Scientist: This site on bacterial ribosome-binding factor A mixes charged side chains with hydrophobic ones, across a loop and a neighbouring helical stretch. How can an antibody Fv cover the nonpolar surface without leaving buried charges unpartnered?

Target: MPRDFNRAERVGRQLQKELADLIRNQLKDPRLGMVTVQAVRLSRDLSHAKVYVTLFDAAERKQQLGLLKDAAPFLRREIGHRMRLRITPVLEFVYDESIEQGAHLSELIERALRQ

Starting Fv: VH: QVQLVQSGSELKKPGASVKVSCKASGYTFTDGRMHWVRQAPGQGLEWMGWIGTNSGLPTYADDFKGRFVFSLDTSVSTAYLQISSLKAEDTAVYYCARFDYERQGFDYWGQGTLVTVSS VL: DIVMTQSPLSLPVTPGEPASISCKSSQSLLKSGSNYVYLAWYLQKPGQSPQLLIYWASDRYSGVPDRFSGSGSGTDFTLKISRVEAEDVGVYYCKQSTFPQAFGQGTKLEIK

Colleague: All structures and binding effects here are computed, not measured. Numbering runs sequentially along each chain. Binder residues carry HC or LC, for heavy or light chain; unmarked residues are the target's.

Scientist: Take HC Tyr101His + HC Gln104Trp + LC Gly33Arg + LC Ser34Asn. HC Tyr101 contacts Leu27, Asp70, Ala71 and Phe74, HC Gln104 grazes the loop, and neither LC residue makes steady contact. How does predicted affinity change?

Colleague: It is predicted to rise, making this candidate the incumbent. HC Trp104 lies against Lys28, Asp29 and Pro30, while HC His101 keeps only Ala71 and Phe74. LC Asn34 grazes Lys28, which LC Lys31 releases. The broad indole may cover the loop better, though no mutation is isolated.

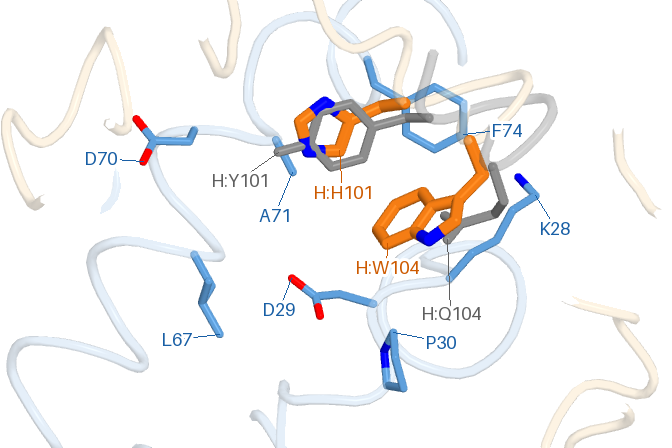
HC Tyr101His + HC Gln104Trp near Lys28, Pro30 and Phe74, with old side chains gray, new ones orange and target residues blue. Only one of the repeated predictions is pictured each time, with dashes for its possible hydrogen bonds; the description keeps to bonds found in a majority of the models.

Scientist: Consider HC Thr53Ala + HC Glu102Asp + LC Tyr36Phe + LC Ser97Pro. The originals respectively graze Asp70, contact Phe74, contact Lys28 and graze Pro30. Is this candidate worse than the incumbent?

Colleague: Yes, far worse in the predictions. HC Asp102 trades Phe74 for an Arg77 salt bridge and a hydrogen bond to Lys28, while HC Asn54 loses Lys69 and Asp70. The new polar contacts may not repay the lost packing.

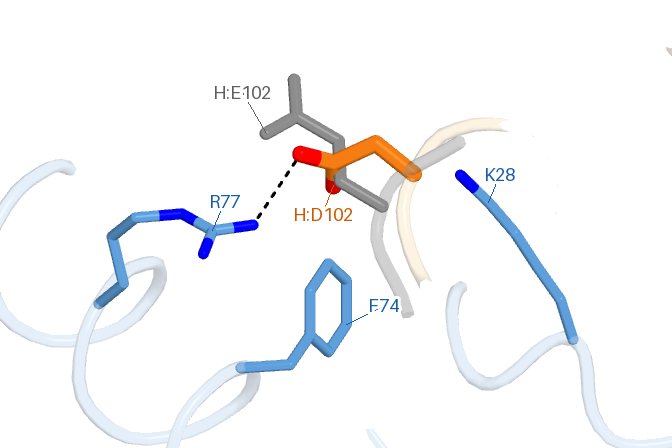
HC Glu102Asp with Lys28, Phe74 and Arg77.

Scientist: HC Gly32 grazes Asp70, and HC Ser55 hydrogen-bonds to it beside Gly66. LC Tyr36 and LC Tyr38 contact Lys28, the latter also bonding to its backbone and covering Pro30. Should I expect HC Gly32Glu + HC Ser55Asn + LC Tyr36Thr + LC Tyr38Thr to boost binding?

Colleague: No, expect a steep decline. No reliable pose emerges, so new contacts are unknown. Removing both rings could uncover the loop, and an acid near Asp70 could be repelled.

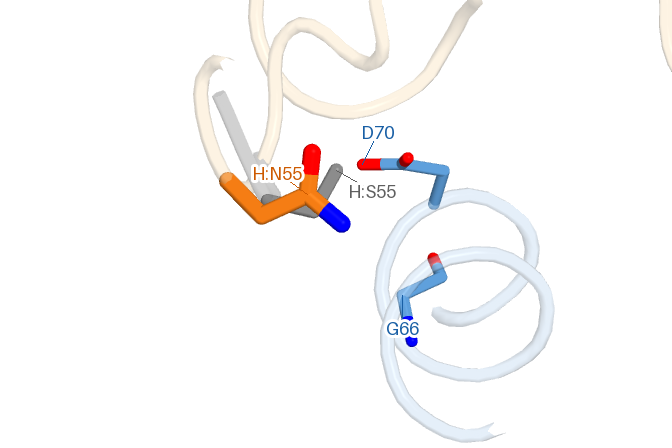
HC Ser55Asn, laid onto the earlier pose, with Gly66 and Asp70.

Scientist: LC Tyr36 rests on Lys28, and LC Phe99 on Arg31. Would LC Tyr36Lys + LC Phe99Gly be expected to raise or lower binding?

Colleague: Lower it sharply, by prediction. LC Lys36 only skims Lys28, LC Gly99 makes no steady contact, and HC Thr59 loses its hydrogen bond to Arg31, despite small gains elsewhere. Like charges and a missing ring are both plausible costs.

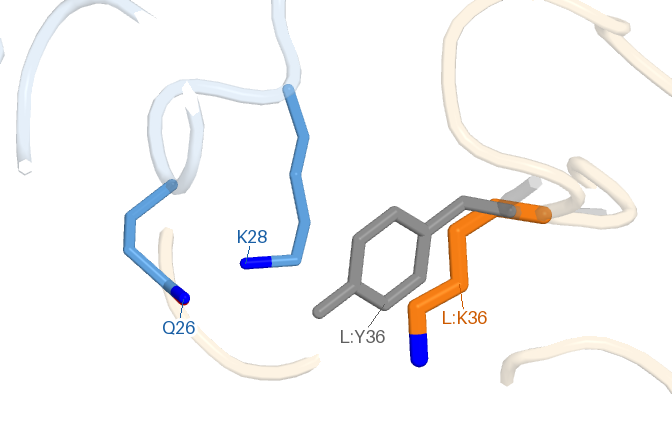
LC Tyr36Lys with Gln26 and Lys28.

Scientist: At those same contacts, how does LC Tyr36Phe + LC Phe99Tyr alter recognition?

Colleague: Predicted recognition is essentially unchanged, and the incumbent stays. The rings still meet Lys28 and Arg31, suggesting that a hydroxyl matters little at either position.

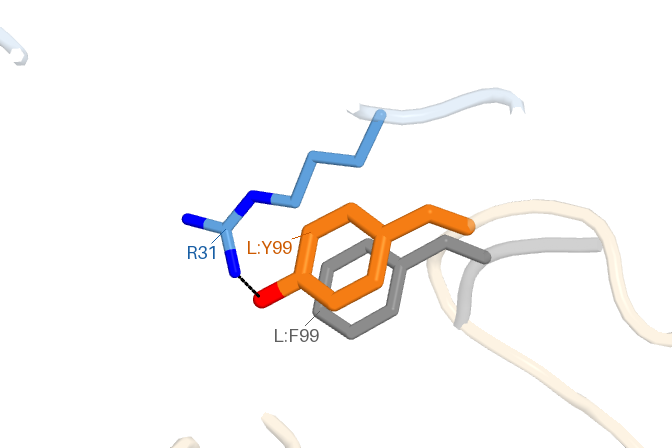
LC Phe99Tyr with Arg31.

Scientist: Take HC Thr53Ser + LC Tyr38Thr + LC Ser97Asn + LC Thr98Val. LC Tyr38 holds Lys28 and Pro30; the others just brush Asp70 or Pro30. Is this candidate predicted to bind any differently?

Colleague: Yes, much more weakly in the model, with no trustworthy pose. I suspect LC Tyr38Thr, since threonine lacks the ring's surface and reach, but the other mutations could contribute.

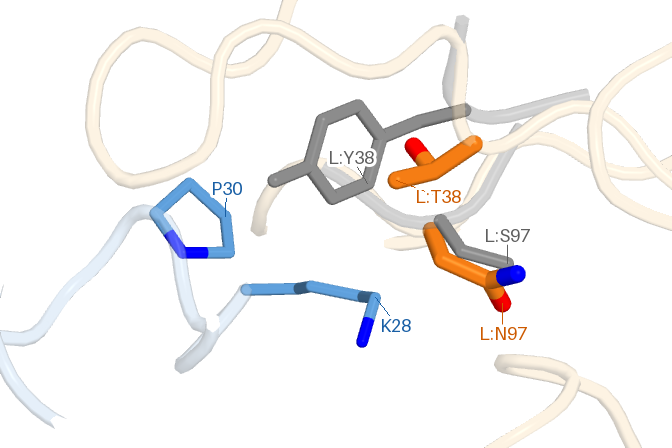
LC Tyr38Thr + LC Ser97Asn, laid onto the earlier pose, with Lys28 and Pro30.

Scientist: How does HC Ser55Tyr + HC Leu57Phe + LC Trp56Leu + LC Phe99Tyr change computed affinity? The originals meet, in order, Gly66 and Asp70, Lys62, Lys28, and Arg31.

Colleague: It probably falls greatly, and the pose is unresolved. LC Phe99Tyr is tolerated in the earlier pair, which points to the others. Tyrosine may be too bulky where serine nestles against the helix.

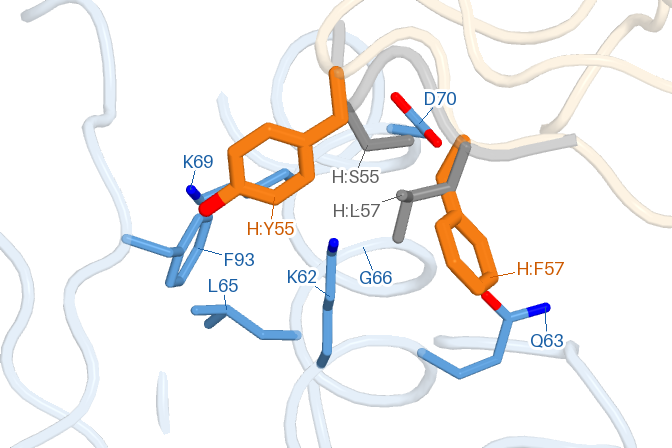
HC Ser55Tyr + HC Leu57Phe, laid onto the earlier pose, with Lys62, Gly66 and Asp70.

Scientist: HC Asp31 touches Pro73, and HC Arg33 forms a salt bridge with Asp29. Is HC Asp31Tyr + HC Arg33Lys worse than the incumbent?

Colleague: Yes, it is predicted to be much worse. HC Lys33 keeps the bridge, while HC Tyr31 only brushes Asp70, Pro73, Phe74 and Arg77. The contacts don't explain so large a drop.

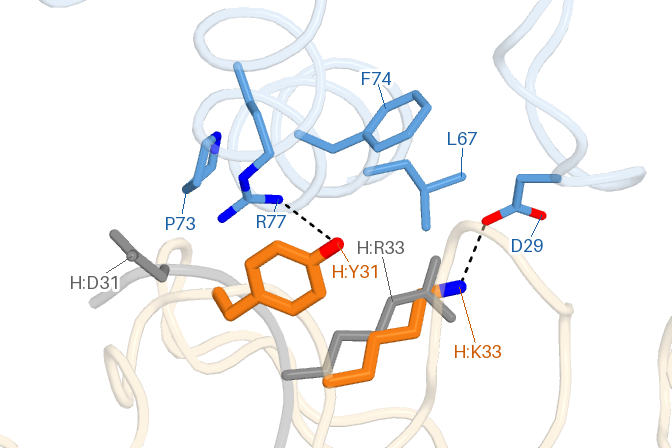
HC Asp31Tyr + HC Arg33Lys with Asp29, Pro73, Phe74 and Arg77.

Scientist: HC Gly32 grazes Asp70, HC Glu102 lies on Phe74, LC Arg33 has no steady partner, and LC Trp56 meets Lys28. Should I expect a boost from HC Gly32Trp + HC Glu102Asp + LC Arg33His + LC Trp56Tyr?

Colleague: No, expect a large decline. HC Trp32 and LC His33 find no steady partner, LC Tyr56 keeps Lys28, and HC His101 loses Ala71. HC Asp102 again swaps Phe74 for Arg77, hinting that glutamate's extra methylene is useful.

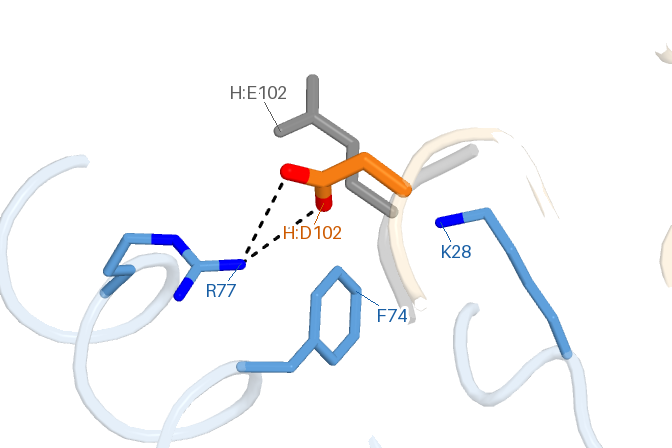
HC Glu102Asp with Lys28, Phe74 and Arg77.

Scientist: HC Thr53 skims Asp70, and HC Leu57 rests on Lys62. Would HC Thr53Tyr + HC Leu57Gln be predicted to raise or lower binding?

Colleague: The prediction is that it most likely lowers it. HC Tyr53 still only skims Asp70, and HC Gln57 moves to Gln63, bonding to its backbone. HC Asp31 exchanges Pro73 for an Arg77 salt bridge, and HC Asn54 loses packing against Lys69 and Asp70. Again, polar gains seem not to cover packing losses.

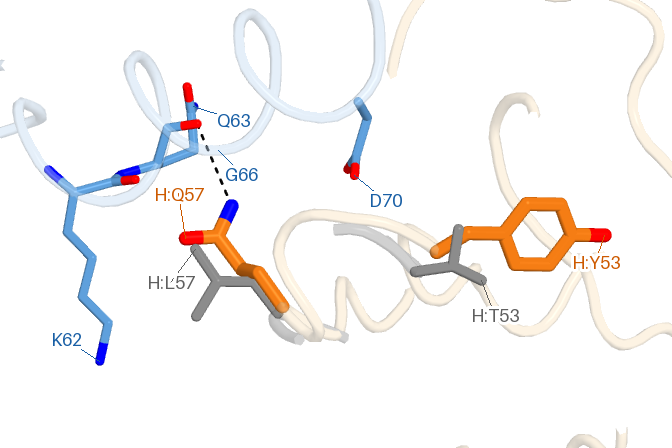
HC Leu57Gln + HC Thr53Tyr with Lys62, Gln63 and Asp70.

Scientist: With HC Asp31 on Pro73 and LC Tyr38 on Lys28 and Pro30, how does HC Asp31Thr + LC Tyr38Arg alter recognition?

Colleague: Predicted recognition worsens greatly, leaving no dependable pose. Losing the tyrosine may again be costly, and arginine adds positive charge beside Lys28.

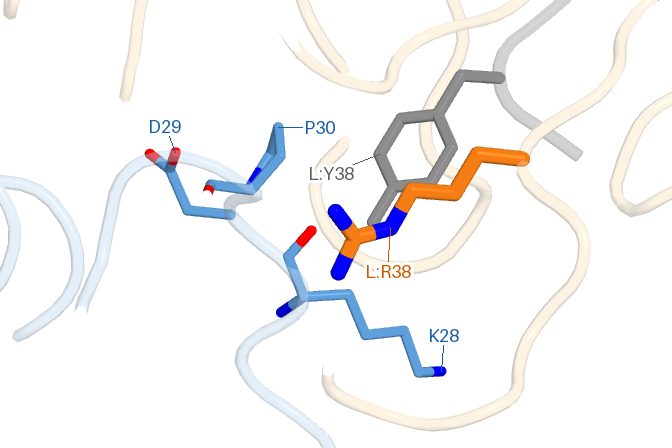
LC Tyr38Arg with Lys28, Asp29 and Pro30.

Scientist: HC Asn54 lies against and hydrogen-bonds to both Lys69 and Asp70, while LC Tyr36 contacts Lys28. Would HC Asn54Gln + LC Tyr36Gln be expected to bind any differently?

Colleague: Yes, more strongly by prediction, so it becomes the incumbent. HC Gln54 gives up the hydrogen bond to Lys69 but keeps the other contacts and reaches Pro73. LC Gln36 retains Lys28, and LC Asn34 now settles against it too. Longer reach along the helix may help, though either mutation could be responsible.

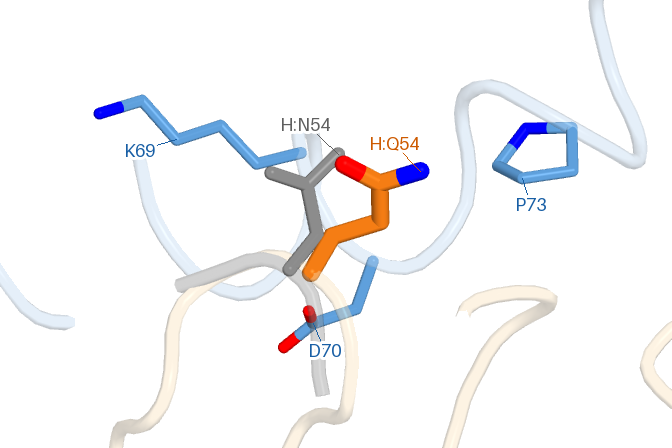
HC Asn54Gln with Lys69, Asp70 and Pro73.

Scientist: How does HC Trp50Arg + HC Thr53Lys + LC Gln36Arg + LC Tyr38Ile change modelled affinity? HC Trp50 brushes Arg31 and Leu67, HC Thr53 brushes Asp70, both LC residues contact Lys28, and LC Tyr38 also covers Pro30.

Colleague: It probably drops steeply; the model finds no convincing pose. Arginines near Lys28 and Arg31 could be repelled, and isoleucine cannot supply tyrosine's side-chain hydrogen bond.

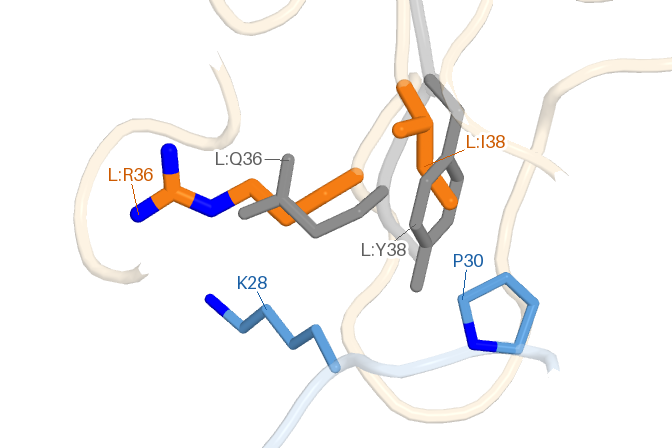
LC Tyr38Ile + LC Gln36Arg, laid onto the earlier pose, with Lys28 and Pro30.

Scientist: HC Arg33 pairs with Asp29, while LC Lys31 has no steady contact. Is HC Arg33Val + LC Lys31Leu worse than the incumbent?

Colleague: Yes, worse in the predictions. HC Val33 touches Asp70, LC Leu31 grazes Pro30, and LC Asn34 loses Lys28. Giving up the Asp29 salt bridge is a plausible cost.

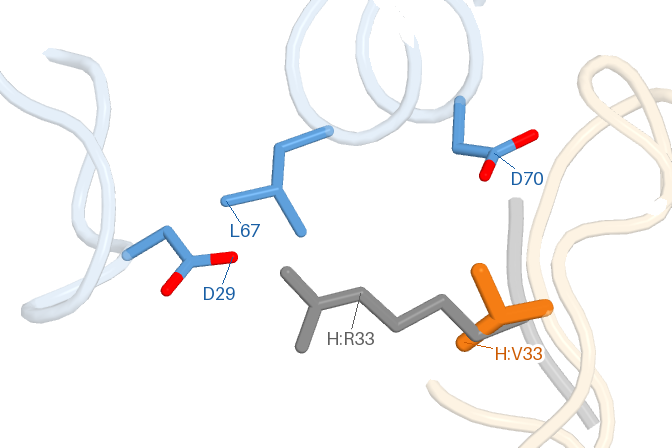
HC Arg33Val with Asp29, Leu67 and Asp70.

Scientist: Which design is best overall?

Colleague: The one carrying HC Asn54Gln + HC Tyr101His + HC Gln104Trp + LC Gly33Arg + LC Ser34Asn + LC Tyr36Gln. It is predicted to bind far better than the start, with a confidently modelled interface in which LC Arg33 now hydrogen-bonds to the Asp29 backbone.

Final Fv: VH: QVQLVQSGSELKKPGASVKVSCKASGYTFTDGRMHWVRQAPGQGLEWMGWIGTQSGLPTYADDFKGRFVFSLDTSVSTAYLQISSLKAEDTAVYYCARFDHERWGFDYWGQGTLVTVSS VL: DIVMTQSPLSLPVTPGEPASISCKSSQSLLKSRNNQVYLAWYLQKPGQSPQLLIYWASDRYSGVPDRFSGSGSGTDFTLKISRVEAEDVGVYYCKQSTFPQAFGQGTKLEIK

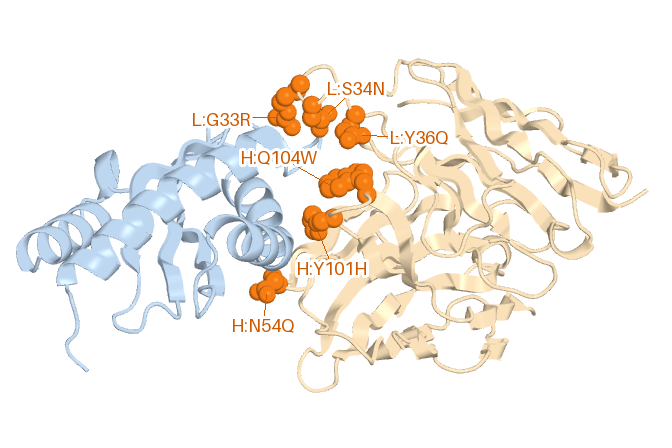
The final complex, with the target pale blue, the binder pale orange and side chains differing from the start as orange spheres.

Scientist: So what does this target want from a binder?

Colleague: The predictions favor broad rings over the Lys28 to Arg31 loop: HC Trp104, LC Trp56, phenylalanine or tyrosine at LC 99, and LC Tyr38 with its bond to the target backbone. They favor HC Arg33 opposite Asp29, HC Thr59 bonding to Arg31, and a neutral side chain at LC 36 that can lie against Lys28. Along the helix, they favor small, polar HC Ser55 at Asp70, HC Gln54 reaching Pro73, hydrophobic HC Leu57 on Lys62, and HC His101 on Ala71 and Phe74.

Mutations always come in groups here, so individual roles remain inferences. Still, the predictions argue against replacing LC Tyr38, enlarging HC Ser55, shortening HC Glu102, putting positive charge at LC 36 or LC 38, and trading existing packing for a salt bridge to Arg77.